# Tuning a nanobody against a STAS domain

The surface this nanobody covers is mostly helical, with a loop leucine at one edge. It combines a nonpolar patch of alanines, valines and leucines with polar side chains and positively charged arginines. It belongs to a STAS domain-containing protein from Oceanospirillaceae.

Target sequence: MSVPTLTADGSNRALLRGDLTLATVTPLARRGCCLISAAEDSWTVDMSGVEQVSSAAVALLLNWYRYCQQRELTLSIVAMPERLRPILAISDLQPLFEPLLTPSQ

Starting nanobody: QVQLVESGGGLVQAGGSLRLSCAASGSISNIIVEGWYRQAPGKQRELVAAIFLGGIILYADSVKGRFTLSRDNAKNTVYLQMNSLKPEDTAVYYCNVDTPDDYWGQGTQVTVSS

Predicted complex (target, then binder):
């Protein structure tokens, strides 16, 4: 029962924590887009604190990818949970996301 | 200046259908998420269905298989088709277009009698 958070860690980086569910992803999408709007050149989301994931997490990440794309920013994703890979594959999104990933640390 | 105009709410018997519409009065830039929320008396507002930037549509578990969200880009309108309605679907339904400048409709009442 962790409350999800997206916390700025500098102007181009944010830390994502908690459960990514239907109830939590729309506020997170908005929060991330606000942070992206203040970023320059690139924006990085660190997912090392993410606990539970579902298809809602894919919707969130694709949302941020497209928002970055509209602003000519490069999205980077650090420590994406491995459980998301099958969901990306089923959705045919793996080729889109693979270049954005940095391995777990 | 942009307004969201909801329509299609009303009173319906259980098992019936309604189609909600949400039309924007002008262009809205930087859309993050758009869709529908609902709030029953004494409860918190909850997401019913939303289209995320990138095209993924998410539904609340309580409405999956019964409600269908769609968008008509030519009319700048989002629709919520509600089938097999239940008394627990009774609520005020709010259209939302989520940008950094959050936009909400005034709400439309849906009442499902048993």
């Amino acid at each position: 029962m962790s409350v999800p958070t997206l916390t700025a860690d500098g102007s181009n980086r944010a830390l994502l924590r908690g459960d990514l569910t239907l109830a939590t992803v729309t506020p997170l999408a908005r929060r991330g887009c606000c942070l992206i709007s203040a970023a320059e050149d690139s924006w990085t989301v660190d997912m090392s604190g993410v606990e539970q994931v579902s298809s809602a997490a894919v919707a969130l990440l694709l949302n941020w990818y497209r928002y970055c794309q509209q602003r000519e920013l490069t999205l980077s994703i650090v420590a994406m949970p491995e459980r998301l890979r099958p969901i990306l594959a089923i959705s045919d999104l793996q080729p889109l996301f693979e270049p954005l990933l940095t391995p777990s640390q | 200046q942009v307004q969201l105009v909801e329509s299609g709410g009303g009173l319906v018997q259980a098992g019936g259908s309604l189609r909600l519409s949400c039309a924007a009065s002008g262009s809205i830039s930087n859309i993050i998420v758009e869709g529908w929320y609902r709030q029953a008396p004494g409860k918190q507002r909850e997401l019913v269905a939303a289209i995320f930037l990138g095209g993924i549509i998410l539904y609340a578990d309580s409405v999956k298989g019964r409600f269908t969200l769609s968008r008509d880009n030519a009319k700048n309108t989002v629709y919520l088709q509600m089938n097999s309605l239940k008394p627990e679907d009774t609520a005020v339904y709010y259209c939302n277009v989520d940008t950094p400048d959050d936009y909400w409709g005034q709400g439309t009442q849906v009442t499902v009698s048993s």

Numbering runs sequentially along each chain, not by an antibody scheme. All structures and outcomes here come from computer prediction, not measurement.

At the start, the nanobody's CDR1 loop sets Ile32 against target Ala29, Arg30 and Cys33. CDR2 lays Phe52, Leu53, Ile56 and Leu58 across the nonpolar patch and its rim, while CDR3 gathers around target Arg30. From the framework, Tyr37 hydrogen-bonds to target Thr26 and Leu47 rests on target Leu22. Each variant mutates the current lead, initially this design, and is compared with it.

## D102E

Lengthening CDR3's Asp102 to glutamate makes the design rank better. Both acids lie against target Arg30 and form a salt bridge with it, but the binder's Asp98 now loses its own bridge to that arginine. The extra methylene may let position 102 meet the charge more comfortably. This variant becomes the current lead.

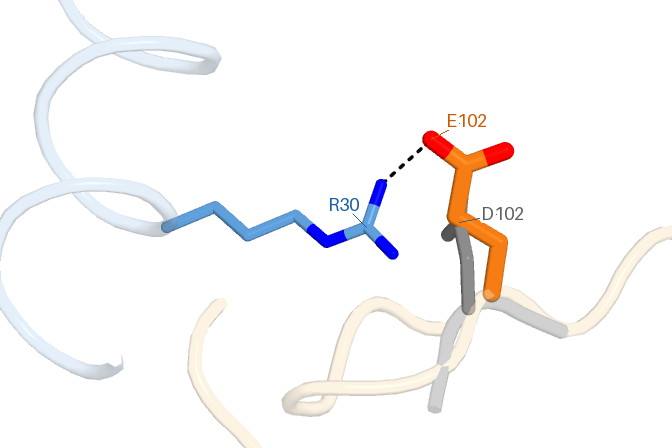
D102E beside target Arg30, with the old side chain in gray, the new one in orange and the target in blue. The close-ups each come from a single predicted structure, whose polar contacts are dashed; a bond that most other predictions lack is treated as absent in the text.

## G54R and D101L

With G54R in CDR2 and D101L in CDR3, computed binding drops sharply. Gly54 only grazes target Leu62 and Arg66, and Asp101 only grazes target Arg30, yet the variant has no reliable predicted placement. One mutation brings a positive charge near an arginine and the other removes a negative charge near one; this pairing cannot separate their effects.

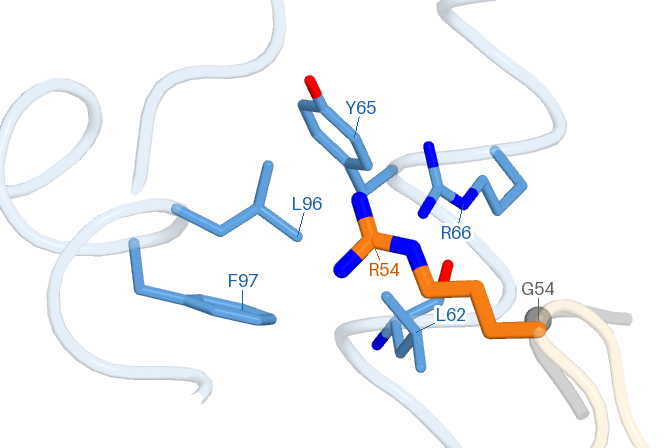
G54R laid onto the earlier design's pose, near target Leu62, Tyr65 and Arg66.

## I32W and V33Q

The CDR1 pair I32W and V33Q ranks far worse. Trp32 reaches target Cys34 but gives up Ala29, and Gln33 largely loses the valine's packing on target Thr26. Binder Phe52 shifts from target Val25 and Ala59 toward Ala29, and binder Leu53 loses a backbone hydrogen bond with target Asn63, although Asp98 regains its salt bridge. The bulkier pair seems to push CDR2 out of place.

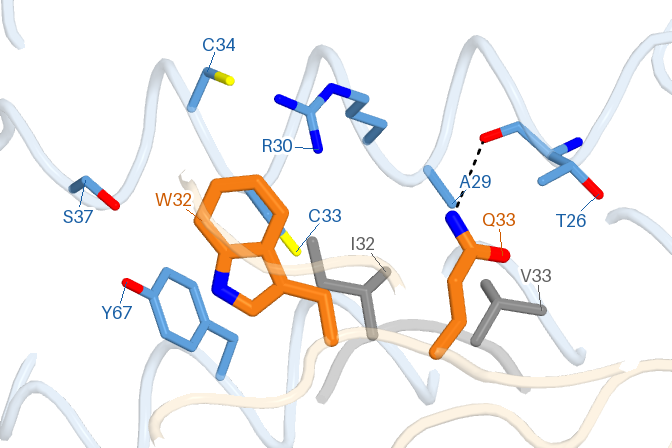
I32W and V33Q with target Thr26, Ala29, Arg30, Cys33 and Cys34.

## L58D

Replacing Leu58 in CDR2 with aspartate sends computed binding far down. The leucine covers target Leu22, Ala56 and Ala59, whereas the aspartate variant cannot be placed with confidence. Burying a carboxylate against these nonpolar groups would probably cost it its water and offer no partner in return.

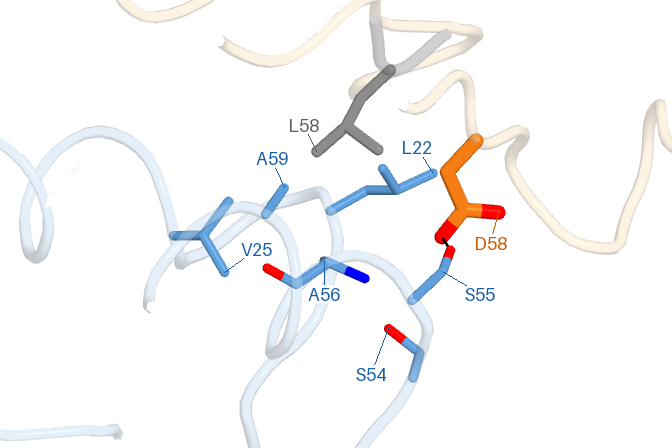
L58D facing target Leu22, Ala56 and Ala59.

## G54A

G54A, which adds just a methyl group to CDR2, ranks much worse. Glycine's faint contact with target Leu62 and Arg66 gives way to an uncertain pose. Space may be tight here, or the loop may need a backbone shape that only glycine adopts easily.

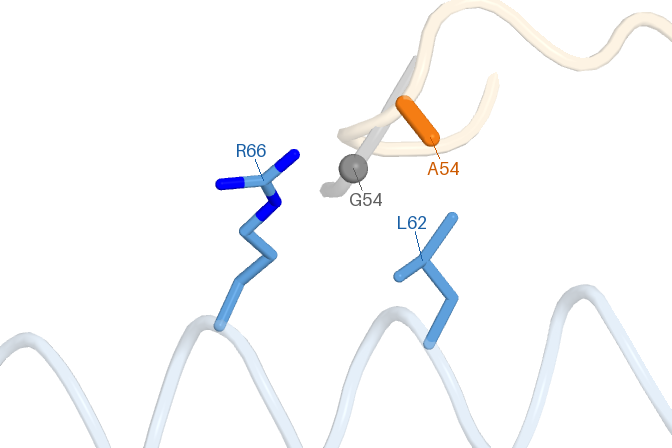
G54A next to target Leu62 and Arg66.

## G54R

On its own, G54R lowers computed binding steeply. The glycine again sits at the edge of target Leu62 and Arg66, and again no dependable complex emerges. Arginine alone is thus enough for a loss like that of the earlier pair, leaving D101L's effect unknown. Since neutral alanine also fails, charge repulsion is unlikely to be the whole reason.

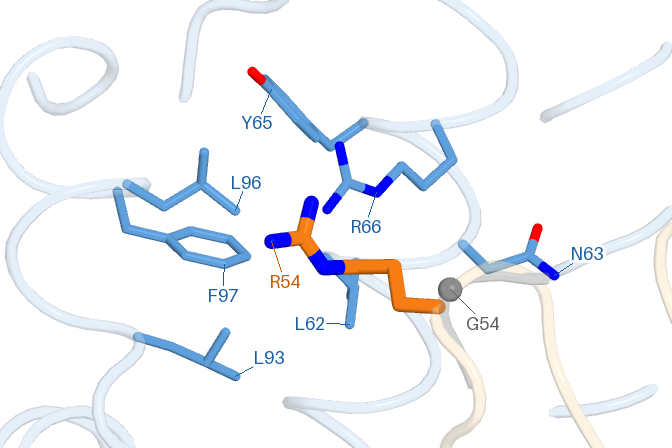
G54R laid onto the earlier design's pose, among target Leu62, Asn63, Tyr65 and Arg66.

## D98S

Computed binding goes up when CDR3's Asp98 becomes serine. Both residues merely brush target Thr26 and Arg30, so the contacts do not explain the gain. Possibly it helps to shed a charge that has no salt bridge and lies near the binder's Asp101 and Glu102. D98S joins D102E in the current lead.

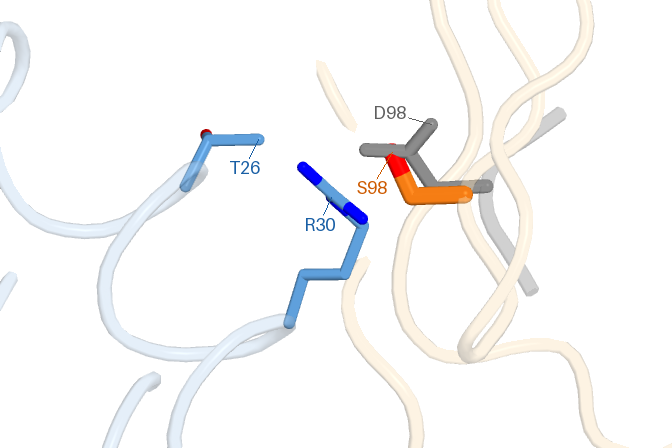
D98S near target Thr26 and Arg30.

## L53D and G54T

Combining L53D and G54T in CDR2 gives a far worse ranking. Asp53 trades leucine's packing on target Asn63, Arg66 and Tyr67 for a salt bridge with Arg66, and Thr54 presses on Leu62 and Arg66. Meanwhile binder Ile32 loses its backbone hydrogen bond to target Asn63 and its contact with Tyr67, and binder Ile56 leaves target Val58. The new contacts apparently cannot repay that disruption, though neither mutation can be singled out.

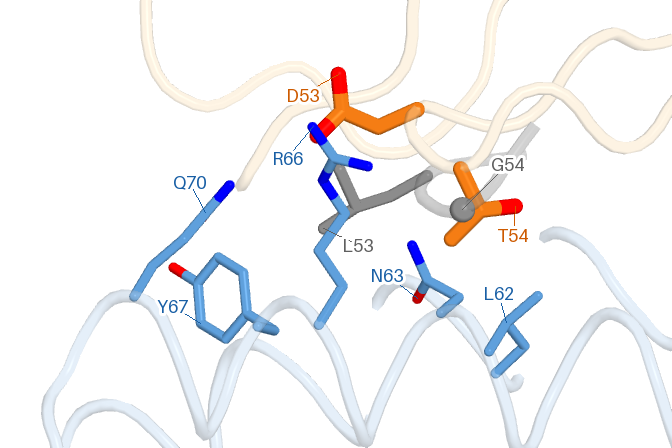
L53D and G54T with target Leu62, Asn63, Arg66 and Tyr67.

## F52I

Swapping CDR2's Phe52 for isoleucine ranks far worse. The ring spans target Val25, Thr26, Ala59 and Asn63, bridging two helical stretches, and without it the predicted docking is unreliable. Isoleucine is also hydrophobic, so the ring's size and flat shape probably matter.

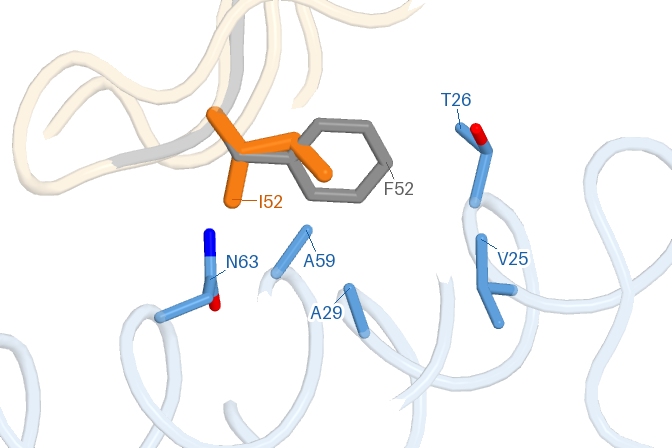
F52I laid onto the earlier design's pose, over target Val25, Thr26, Ala59 and Asn63.

## V33N and P100L

Together, V33N in CDR1 and P100L in CDR3 raise computed binding. Asn33 rests on target Thr26, as valine did. Leu100 gives up proline's backbone hydrogen bond to target Arg30 and settles onto Cys33 and Cys34, whose fairly nonpolar side chains suit it. Binder Tyr37 recovers the hydrogen bond to Thr26 seen at the start, and binder Leu58 adds target Ser55. The credit cannot be divided, and both mutations pass into the current lead.

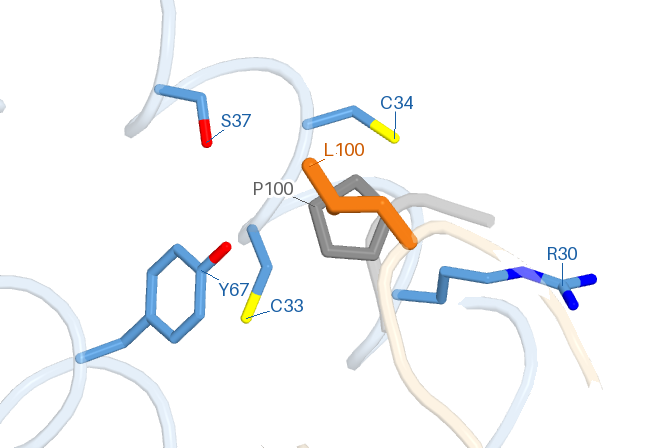
P100L alongside target Arg30, Cys33 and Cys34.

## F52V

F52V makes computed binding fall a long way. The CDR2 ring's contacts with target Val25, Thr26, Ala59 and Asn63 are replaced by no trustworthy arrangement. Valine is smaller still than isoleucine and presumably leaves the same space unfilled.

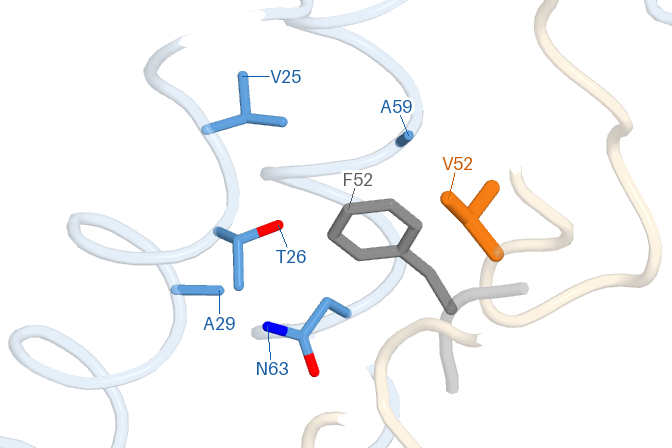
F52V near target Val25, Thr26, Ala59 and Asn63.

## I32Y and F52D

The variant carrying I32Y in CDR1 and F52D in CDR2 ranks far below the current lead. Ile32 had fitted against target Ala29, Arg30 and Cys33, and Phe52 against the neighbouring patch around Val25 and Ala59; now the pose is unresolved. A charge in place of the ring could account for this, so tyrosine cannot be judged separately.

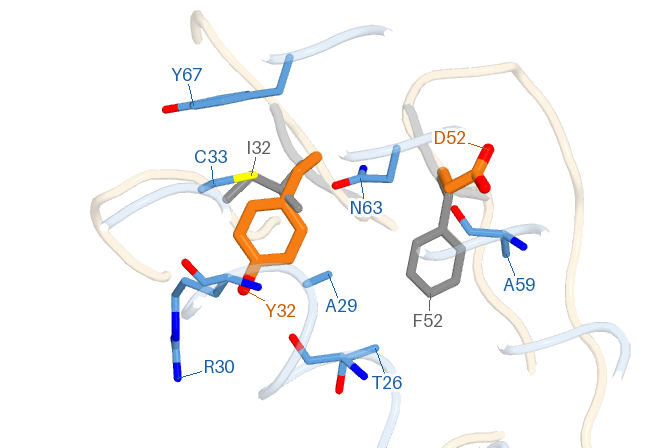
I32Y and F52D laid onto the earlier design's pose, with target Ala29, Arg30, Cys33, Ala59 and Asn63.

## I32V and F52Q

Computed binding also goes down heavily with I32V and F52Q. Valine shortens the CDR1 side chain lying on target Ala29 and Cys33, while glutamine puts a flexible, polar group where the CDR2 ring covered Val25 and Ala59. No convincing pose results. Losing the ring is a plausible cause, but valine's share is unknown.

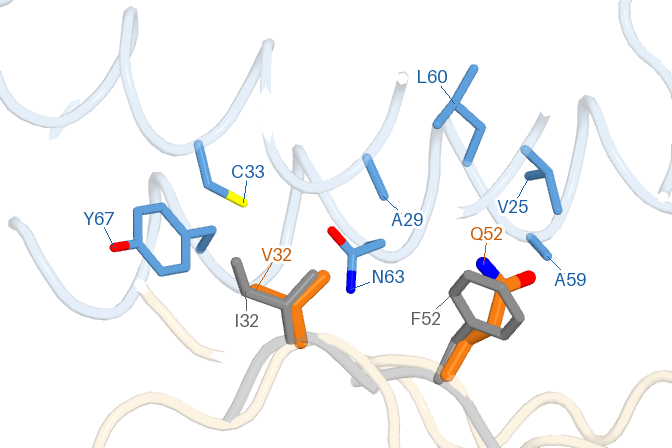
F52Q and I32V laid onto the earlier design's pose, by target Val25, Ala29, Cys33 and Ala59.

## F52A and I56F

A much worse ranking follows F52A and I56F, both in CDR2. Alanine strips the ring from the patch around target Val25 and Ala59, and phenylalanine replaces an isoleucine lying on target Val58, Ala59 and Leu62. The complex is no longer confidently predicted, so an aromatic at 56 does not appear to stand in for one at 52.

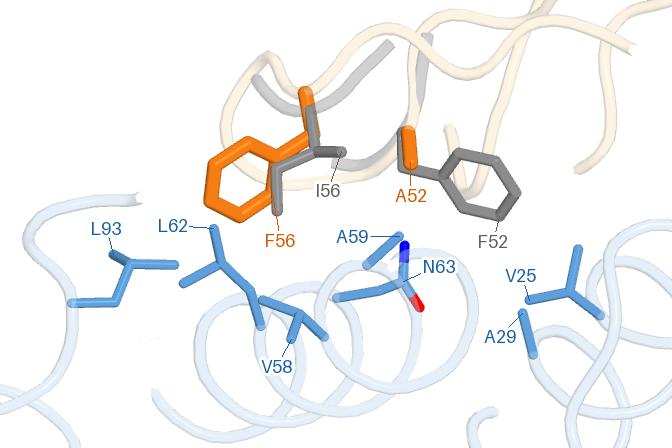
I56F and F52A laid onto the earlier design's pose, with target Val25, Val58, Ala59 and Leu62.

## L100F

Enlarging CDR3's Leu100 to phenylalanine cuts computed binding severely. The ring keeps the contacts with target Cys33 and Cys34, and the backbone even gains a hydrogen bond to target Arg30. These contacts do not account for the drop; perhaps the rigid ring fits less easily than leucine.

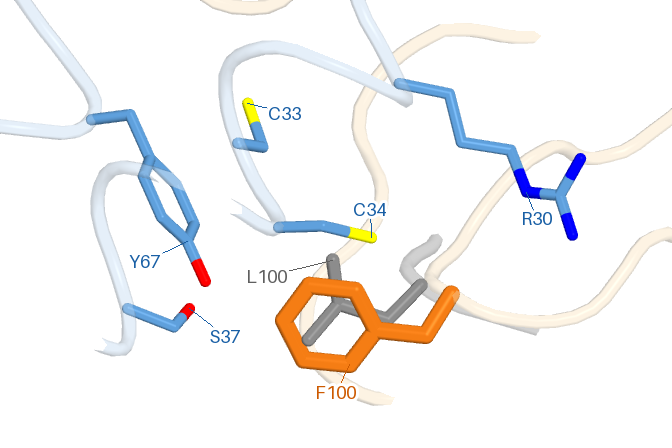
L100F against target Arg30, Cys33 and Cys34.

## G54S

Serine in place of CDR2's Gly54 ranks far worse. It packs against target Leu62, which glycine only skims, yet the closer contact brings no benefit. Every side chain tried here accompanies a large loss, which suggests that the loop depends on glycine's small size or backbone freedom.

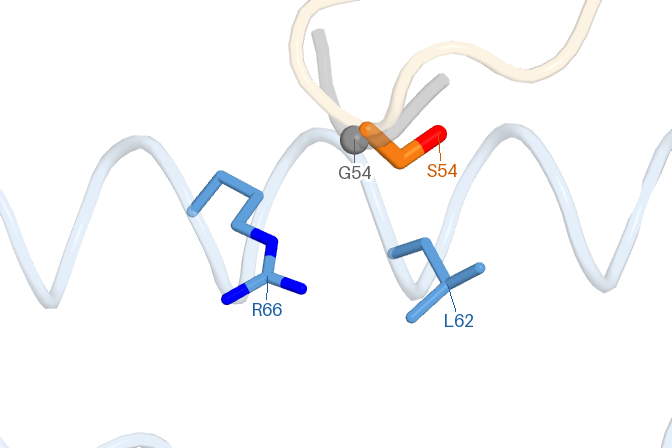
G54S beside target Leu62 and Arg66.

## I56M

I56M leaves computed binding essentially unchanged. Methionine covers the same target residues as isoleucine: Val58, Ala59 and Leu62. This CDR2 position seems to accept either nonpolar chain, and the current lead keeps isoleucine.

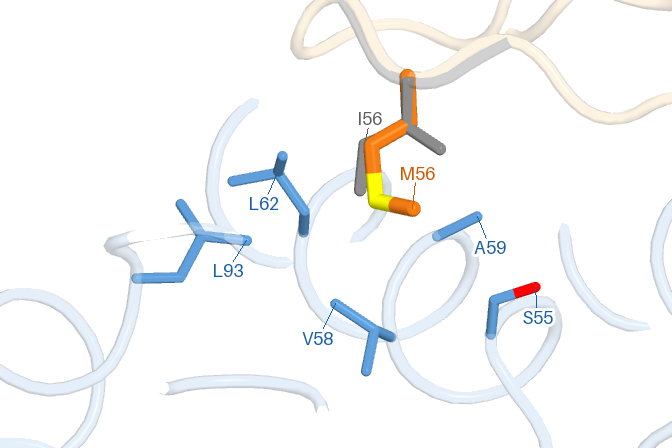
I56M over target Val58, Ala59 and Leu62.

## S98E

Changing CDR3's Ser98 to glutamate ranks worse. Serine hardly meets target Arg30, whereas glutamate forms a salt bridge with it, and binder Asn30 gains a hydrogen bond to target Arg71. As with aspartate here, an extra acid may crowd the negative charges of CDR3, with Glu102 already serving the arginine.

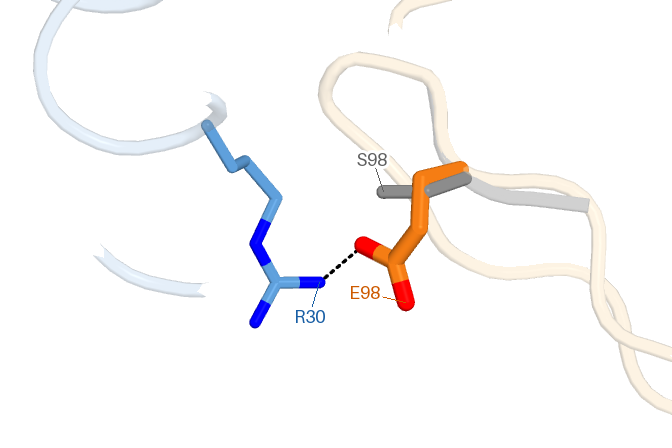
S98E next to target Arg30.

## N30G

With N30G in CDR1, the design ranks about the same. Asparagine lightly touches target Tyr67, Gln70 and Arg71, and glycine keeps only a slight contact with Tyr67. This peripheral side chain appears to contribute little, and the current lead stays as it is.

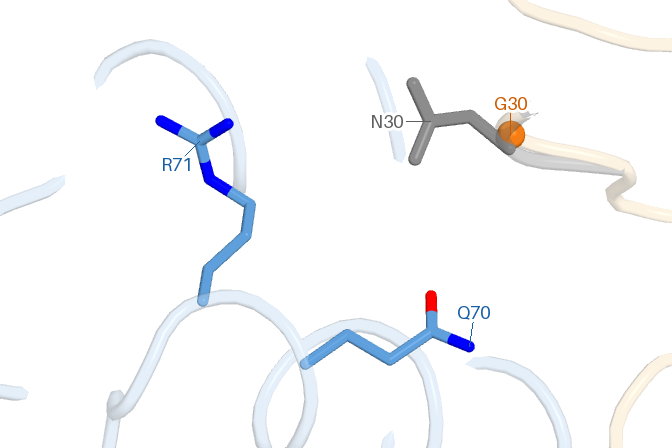
N30G near target Gln70 and Arg71.

## The best design

The best design carries V33N, D98S, P100L and D102E. It ranks far better than the start, and its interface is predicted with confidence.

Final nanobody: QVQLVESGGGLVQAGGSLRLSCAASGSISNIINEGWYRQAPGKQRELVAAIFLGGIILYADSVKGRFTLSRDNAKNTVYLQMNSLKPEDTAVYYCNVSTLDEYWGQGTQVTVSS

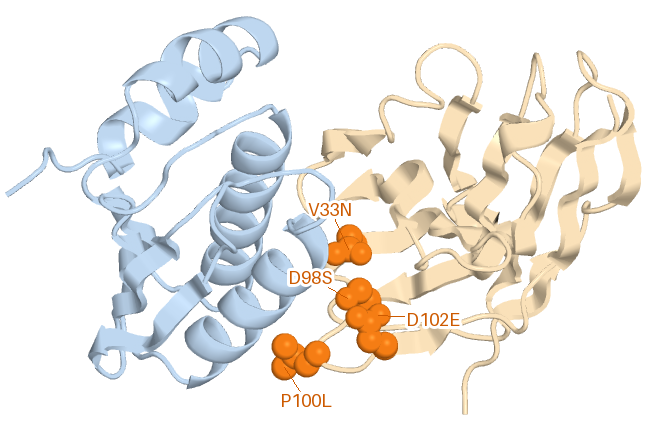
The final complex, with the target in pale blue, the binder in pale orange and side chains that differ from the start as orange spheres.

## What this target wants from a binder

The predictions favor a hydrophobic CDR2 on the target's nonpolar patch. Binder Phe52 supplies a ring over target Val25, Thr26, Ala59 and Asn63, and binder Leu58 covers target Leu22, Ala56 and Ala59. Position 56 takes isoleucine or methionine, while 54 is best left as glycine. Leu53, on target Arg66 and Tyr67, and Ile32, on target Ala29, Arg30 and Cys33, are worth keeping, though each was changed only alongside another mutation. Framework Tyr37 and Leu47 contact the target but remain untested.

In CDR3, the predictions favor glutamate at 102 for target Arg30, a small neutral serine at 98, and leucine at 100 on target Cys33 and Cys34, introduced together with binder Asn33.

They disfavor losing the ring at 52, any of the side chains tried at 54, aspartate at 58, phenylalanine at 100 and an acid at 98. An added salt bridge or hydrogen bond does not by itself improve predicted binding on this surface.